# Fitting a minibinder to a VapC toxin

How do you cover a greasy surface that has charges scattered through it? Burying hydrocarbon pays, but stripping water from a charge is costly unless a partner takes its place. That was the problem posed by our target, a VapC family toxin of a type II toxin-antitoxin system from an Omnitrophica bacterium. All the structures were computed models, and all the binding outcomes predictions drawn from them, with nothing measured.

The target: MSEEGLRLVLDASVVIKLLVEEPLSDRVDRLFDLLADSSDHQFFVPDLLYIECSNILWKYTRRFGLPETEAKKKLEEIYALDFDVIPILGYLPNALEAALKHEISVYDGCYIAVADFLKAPLVTADEKLIAKMSEGTTTLLSLAEMEMPEAE

The starting binder, 92 residues long: SEELEELARRARAARAAFARAGGGSDEIIAELRRLRSELIFVDPDDDDDEELIAEIAEIIQLLLEAGGGVVDATSPIERRRDDPAFRRYLKR

Predicted starting complex, target first:
Amino acid sequence: MSEEGLRLVLDASVVIKLLVEEPLSDRVDRLFDLLADSSDHQFFVPDLLYIECSNILWKYTRRFGLPETEAKKKLEEIYALDFDVIPILGYLPNALEAALKHEISVYDGCYIAVADFLKAPLVTADEKLIAKMSEGTTTLLSLAEMEMPEAE
Amino acid sequence: SEELEELARRARAARAAFARAGGGSDEIIAELRRLRSELIFVDPDDDDDEELIAEIAEIIQLLLEAGGGVVDATSPIERRRDDPAFRRYLKR
Repeated sequence: MSEEGLRLVLDASVVIKLLVEEPLSDRVDRLFDLLADSSDHQFFVPDLLYIECSNILWKYTRRFGLPETEAKKKLEEIYALDFDVIPILGYLPNALEAALKHEISVYDGCYIAVADFLKAPLVTADEKLIAKMSEGTTTLLSLAEMEMPEAE
Repeated sequence: SEELEELARRARAARAAFARAGGGSDEIIAELRRLRSELIFVDPDDDDDEELIAEIAEIIQLLLEAGGGVVDATSPIERRRDDPAFRRYLKR
């Protein structure tokens, strides 16, 4: 099979695992190794992602003693990643519709709306979100269970 | 909330297991790390939630510090920053 480019939408539950060592960080490392193998792969995020990751880093400082300087450094690391950033403002009606239909947050609805527009799977570590979307048409991939090509 | 009460129950159970073992086994440390990652995605609705979050976080942090599983200041990205393969998905 020819090497067609992967087009994946990532949410904060996935991206944060590059910034802080957490369960499944090894799988995120492997996912990003796929980018290293081919420049045809694209990772998409709504601009909302940066707000969510900033908030998660803030919670790490408040709850678990992450130093302020490290939180700022980790935020800079997110900006260094070469994501295709999708401005979310135009998708809010769709995000709200998804949130109402599936009883998920509007924040999760933003990722669904972007995935639907791009016709690309959403990769997430949030198994509750996957369960709530089980009767929907959006393709969600579990970070824990998705198929990963072997590294060379 | 019900989610926070479940996390509190698990955190208290991990504390009891830590005390019985006289330290953090790999299993106990792994559970504490799971609890930490789950708590990060929880927001409080009221002051009672805030207090419960603080209790859970204190249990997790104290036991991870005692067991050697503290938050690693070196990010996964930082450990890989010099890897030529990894650099391809960094901005120029």

The binder laid helices 2 and 3 against target Tyr60, Arg63 and Phe64, helix 4 near target Leu18, and helix 5 beside target Phe32 and Leu35. A script chose the binder edits, and each trial was compared with the best design so far, which I'll call the reference.

## Around helices 4 and 5

Once p.Arg34Tyr + p.Phe86Leu was in the sequence, predicted affinity was essentially unchanged. Binder position 34 only grazed target Pro23, before and after, while position 86 lost its faint touch on target Ala36. Neither side chain seemed to bear much load, and the starting design remained the reference.

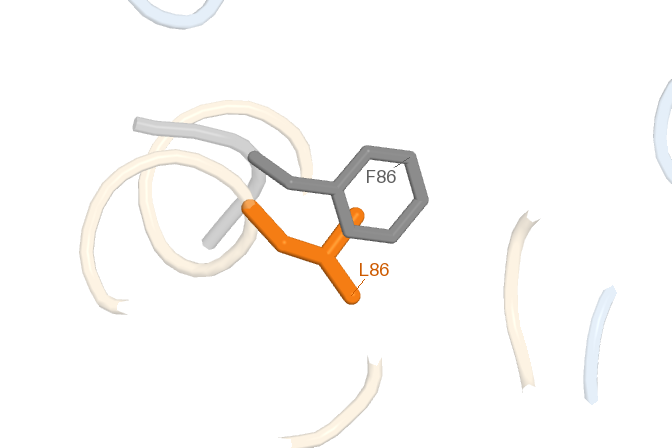
The p.Phe86Leu edit, with the old side chain gray and the new one orange; target residues, blue in the close-ups, are too distant to appear here. Dashes in these pictures mark polar contacts in a single prediction; the text counts only contacts that most of the models share.

With p.Gln61Met + p.Pro76Asn, the binder was expected to bind much as before. Met61 still packed against target Phe64 but could not make glutamine's hydrogen bond to that residue's backbone. Asn76 gave up proline's packing on target Leu18, Leu19 and Val20 but, having a backbone NH, hydrogen-bonded to Leu18. These changes may have balanced out, and the reference stayed.

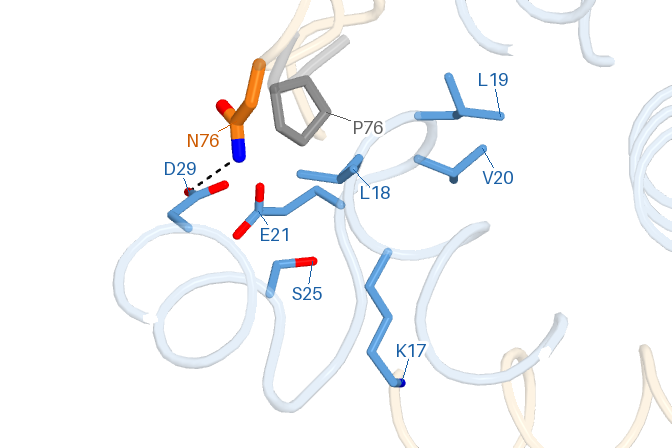
The p.Pro76Asn edit beside target Leu18, Leu19, Val20 and Glu21.

The predicted outcome for p.Arg80Lys + p.Arg88Asn, against the reference, was a wash. Binder Arg80 had formed salt bridges with target Asp29 and Asp33; lysine kept the bridge to Asp33 and leaned on Asp29, perhaps enough for this acidic edge. Asn88 lost arginine's hydrogen bond to the backbone of target Ala36. Neither edit was kept.

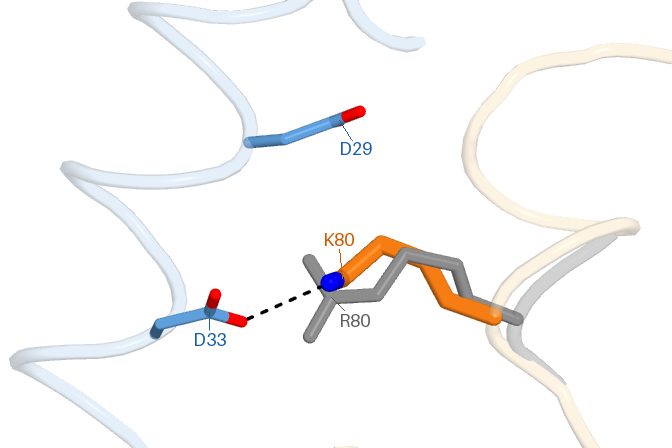
The p.Arg80Lys edit with target Asp29 and Asp33.

## From the Ile56 patch to the acidic edge

Once p.Phe41Trp + p.Val71Leu was in place, predicted affinity was higher. Binder Phe41 had rested on target Ser13 and Ile56, and the larger indole reached Ala12 as well. Val71 had scarcely met the target, whereas the longer leucine packed on its Tyr60 and Leu66. Both plausibly filled spare room with nonpolar surface, though we couldn't divide the credit. This became the reference.

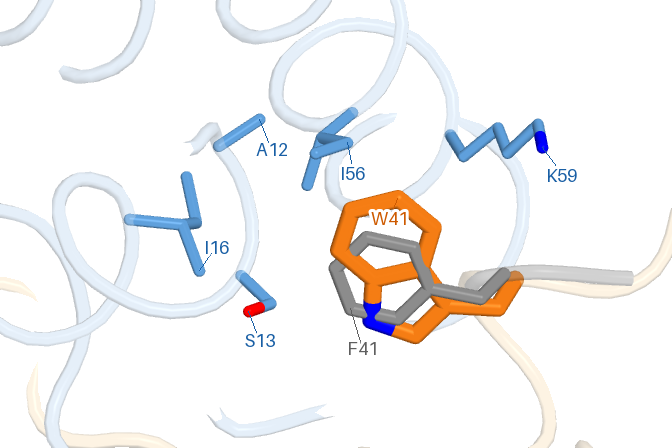
The p.Phe41Trp edit among target Ala12, Ser13, Ile16 and Ile56.

With p.Ala85Arg + p.Tyr89Arg, the modelled binder held the target about as well as before. Arg85 found a salt bridge with target Asp37. Arg89 replaced a ring lying on target Leu35 and Ala36, bridging to Asp82 and hydrogen-bonding to the backbone of Leu35, Ser38, Ser39 and His41. Such polar contacts may only have repaid the cost of shedding water, and the reference stood.

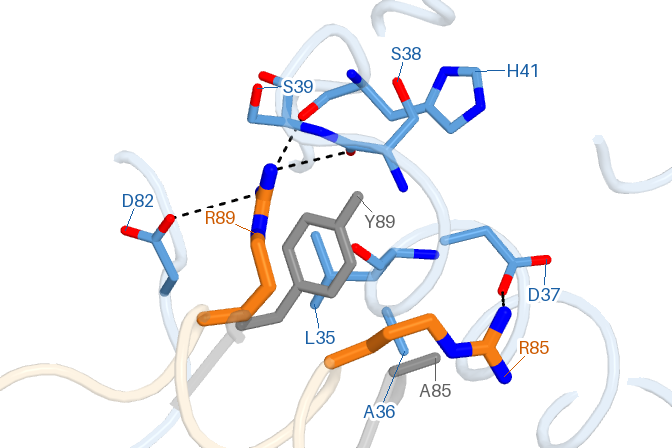
The p.Tyr89Arg and p.Ala85Arg edits near target Leu35, Asp37, Ser39 and Asp82.

For p.Ile77Val + p.Arg80Lys, the computed result was neither gain nor loss. The shorter Val77 still packed on target Leu18 and Glu77, but lost Leu81 and the backbone hydrogen bond to Leu18. Lys80 paired with target Asp29 and Asp33, again suggesting that either positive side chain could serve. We kept the reference.

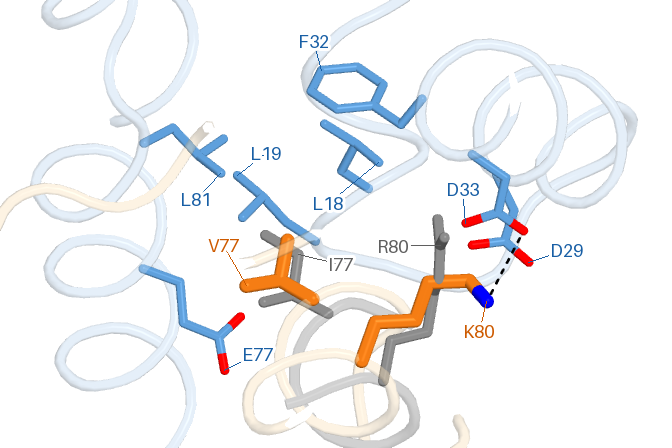
The p.Ile77Val and p.Arg80Lys edits with target Leu18, Leu81, Asp29 and Asp33.

## Helix 2 against Tyr60 and Phe64

Once p.Arg36His + p.Pro44Leu was introduced, predicted affinity was far lower. His36 packed on target Tyr60 and Phe64 as arginine had, and position 44 still only brushed target Arg63. Nearby, though, binder Val42 lost its backbone hydrogen bond to Arg63, and binder Asp43 its salt bridge to target Lys59. Removing the rigid proline may have loosened that loop, but histidine could also have been responsible. Both edits were dropped.

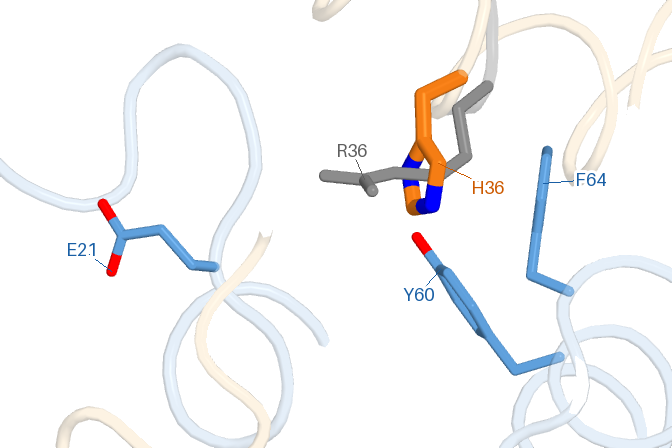
The p.Arg36His edit beside target Glu21, Tyr60 and Phe64.

With p.Leu39Met + p.Arg80Leu, the binder was expected to bind less avidly. Met39 preserved leucine's packing on target Phe64 and its backbone hydrogen bond to target Arg63. Uncharged Leu80, however, lost the bonds to target Asp29 and Asp33. Since lysine had been tolerated, the missing charge was the likelier cause, even though binder Arg79 picked up Asp29. The reference stayed.

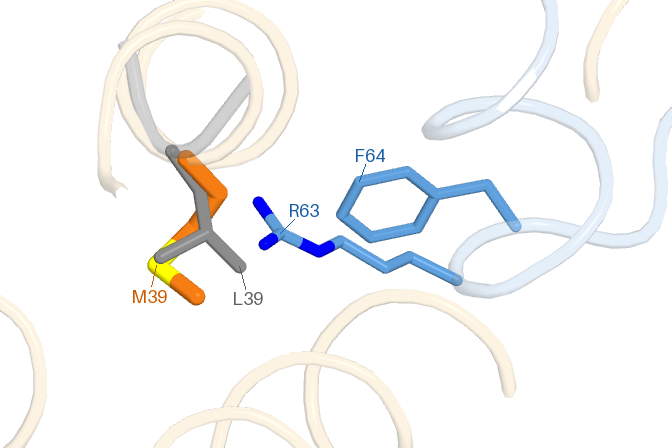
The p.Leu39Met edit with target Arg63 and Phe64.

The predicted outcome for p.Arg36Ile + p.Ile40Trp was a loss relative to the reference. Ile36 touched target Phe64 but no longer Tyr60. Binder Ile40 had nestled among target Ile56, Lys59, Tyr60 and Phe64; tryptophan kept the backbone hydrogen bond to Lys59 but stopped packing against it. Perhaps the indole suited this hollow poorly, or arginine's reach was missed. We carried neither forward.

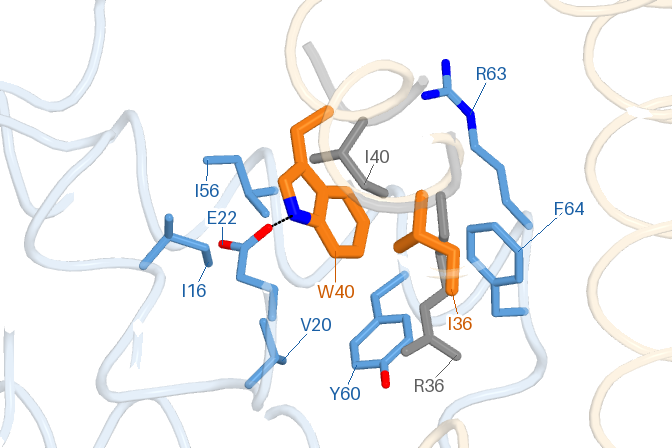
The p.Ile40Trp and p.Arg36Ile edits around target Ile56, Tyr60 and Phe64.

## The Glu22 contact and the Phe32 patch

Once p.Ser37Ala + p.Tyr89Phe was in the sequence, computed affinity was higher. Each edit removed a hydroxyl. Ala37 packed on target Glu22 as serine had, and alanine generally favors a helix. Phe89 gave up a hydrogen bond to the backbone of target Leu35, but added Phe32 and Phe43 to its packing on Leu35 and Ala36. A wholly nonpolar ring may have settled better there. Together, these edits gave us the new reference.

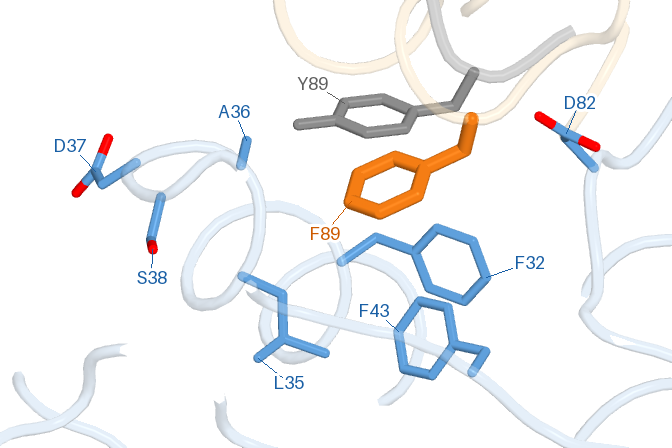
The p.Tyr89Phe edit among target Phe32, Leu35, Ala36 and Phe43.

With p.Ala37Tyr + p.Ile40Trp, the binder was predicted to bind far less avidly. The model could not place it reliably, so the new contacts were uncertain. Large rings replacing alanine against target Glu22 and isoleucine against target Ile56 and Tyr60 may have overcrowded this face of helix 2. The reference was retained.

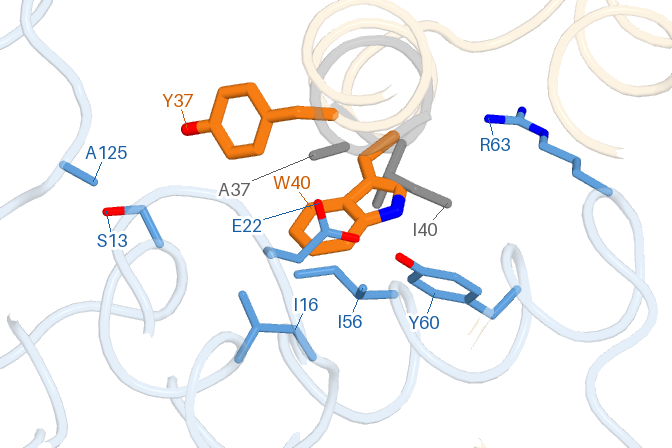
The p.Ile40Trp and p.Ala37Tyr edits in a tentative pose near target Glu22, Ile56 and Tyr60.

Against the reference, p.Arg33Ile + p.Phe89Tyr came out as a predicted loss. Ile33 packed on target Pro23, which arginine had only skimmed. Tyr89 kept target Phe32 and Leu35 but traded Ala36 and Phe43 for Leu81 and Asp82, and lost its backbone hydrogen bond to Asp82. This again pointed toward phenylalanine, though position 89 never changed alone. Neither edit was kept.

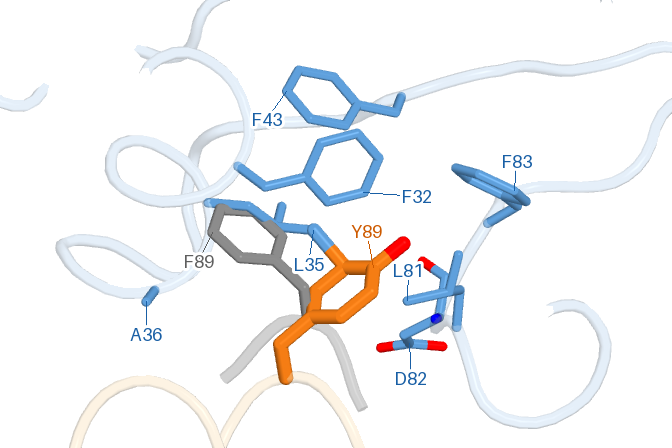
The p.Phe89Tyr edit with target Phe32, Leu35, Leu81 and Asp82.

Once p.Ile40Leu + p.Ala73His was in place, predicted affinity was about the same. Leu40 reproduced isoleucine's contacts with target Ile56, Lys59, Tyr60 and Phe64, suggesting that the hollow accepted either aliphatic shape. His73 added packing on target Pro67 to alanine's contacts with Glu70 and Lys74, without evident benefit. The reference stayed.

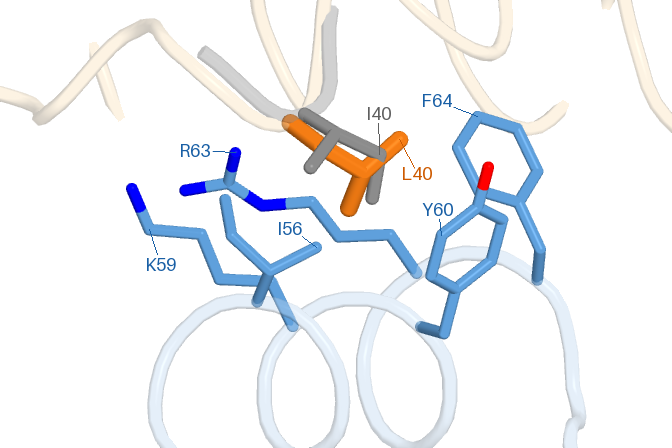
The p.Ile40Leu edit among target Ile56, Lys59, Tyr60 and Phe64.

## Helix flanks and the loop into helix 4

With p.Ala37Gly + p.Asp72Asn, the binder was expected to hold the target more weakly. Gly37 lacked the methyl group that had rested on target Glu22, and glycine tends to destabilize helices. Asn72 gained packing on target Glu70, where aspartate had merely grazed Lys74. Glycine seemed the likelier cause, but the pairing left that open, and both were dropped.

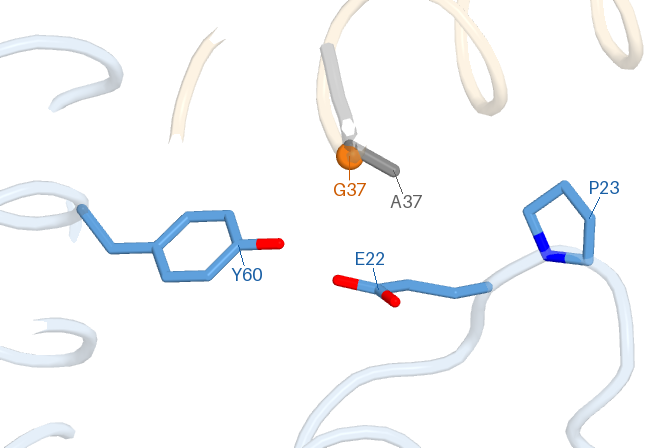
The p.Ala37Gly edit near target Glu22, Pro23 and Tyr60.

The computed outcome for p.Ser75Pro + p.Pro76Asp, compared with the reference, was a loss. Pro75 touched target Val20 but lacked serine's hydrogen bond to target Glu77. Asp76 lost the packing on target Leu18, Leu19 and Val20, and sat by acidic Glu21, bonding to its backbone. Binder Ala73 and Ile77 also lost backbone hydrogen bonds to the target. As asparagine had been tolerated at 76, the added charge or the relocated proline was the more plausible explanation. The reference stood.

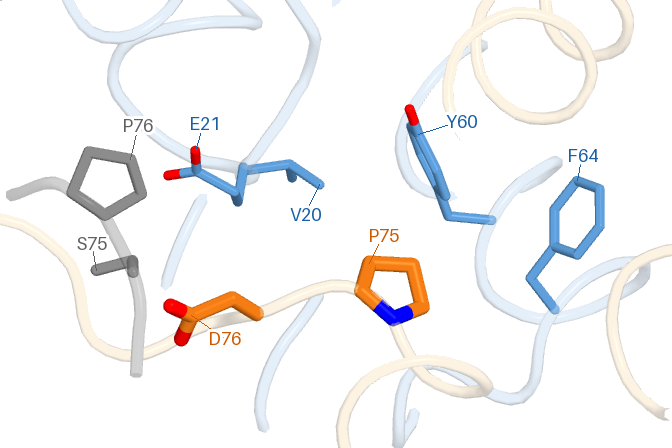
The p.Pro76Asp and p.Ser75Pro edits near target Val20 and Glu21, with the old binder overlaid on the new pose.

Once p.Ile60Phe + p.Ala85Trp was introduced, predicted affinity was far lower. Binder Phe60 still met target Phe64, but binder Ala57 and Gln61 no longer did. Trp85 packed on target Asp33 and Ala36, where alanine had made little contact. Added bulk may have shifted helix 3, although the contacts did not fully explain so large a drop. Neither edit was kept.

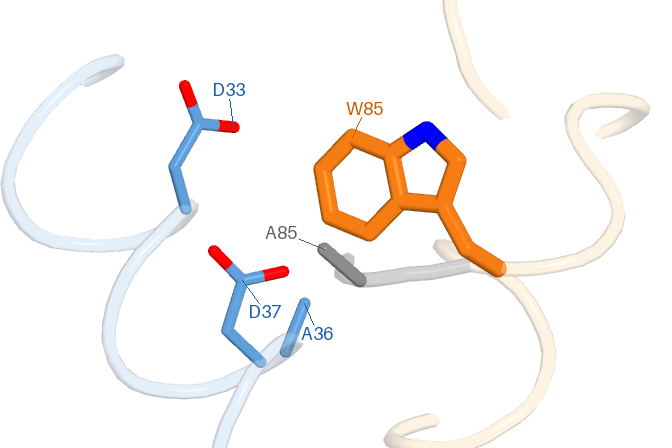
The p.Ala85Trp edit near target Asp33, Ala36 and Asp37, with the old binder overlaid on the new pose.

## What this target wants

The best design carried p.Ser37Ala + p.Phe41Trp + p.Val71Leu + p.Tyr89Phe. It was predicted to bind far better than the starting design, with a confidently modelled interface.

Its sequence: SEELEELARRARAARAAFARAGGGSDEIIAELRRLRAELIWVDPDDDDDEELIAEIAEIIQLLLEAGGGVLDATSPIERRRDDPAFRRFLKR

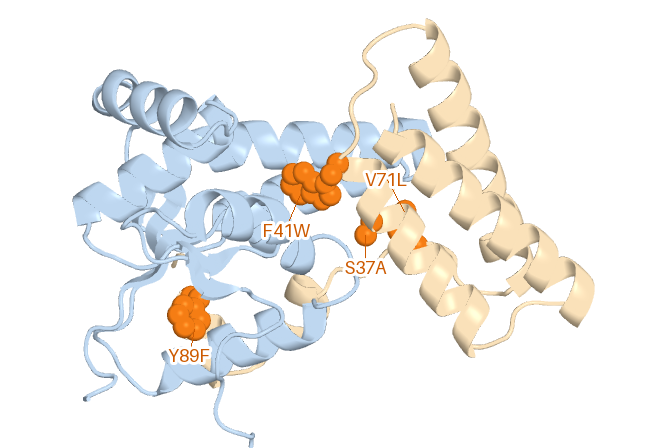
The whole final complex, with the target pale blue, the binder pale orange and the side chains that differ from the start as orange spheres.

Because edits came in pairs, each preference remained an inference. The predictions favored nonpolar side chains sized to their sites: binder Trp41 over target Ala12, Ser13 and Ile56, binder Leu71 against target Tyr60, and binder Phe89 on the target's Phe32 and Phe43 patch. Binder position 40 suited isoleucine or leucine, and position 37 a small alanine.

Around that packing, they favored keeping binder Arg36 and Ile60 against target Phe64, the binder's Val42 to Pro44 loop beside target Lys59 and Arg63, binder Ser75 bonded to target Glu77, and arginine or lysine at binder position 80 facing target Asp29 and Asp33.

The changes to avoid, on these predictions, were large rings at binder positions 37, 40 and 60, possibly tryptophan at 85, glycine at 37, an acid at 76 and an uncharged side chain at 80.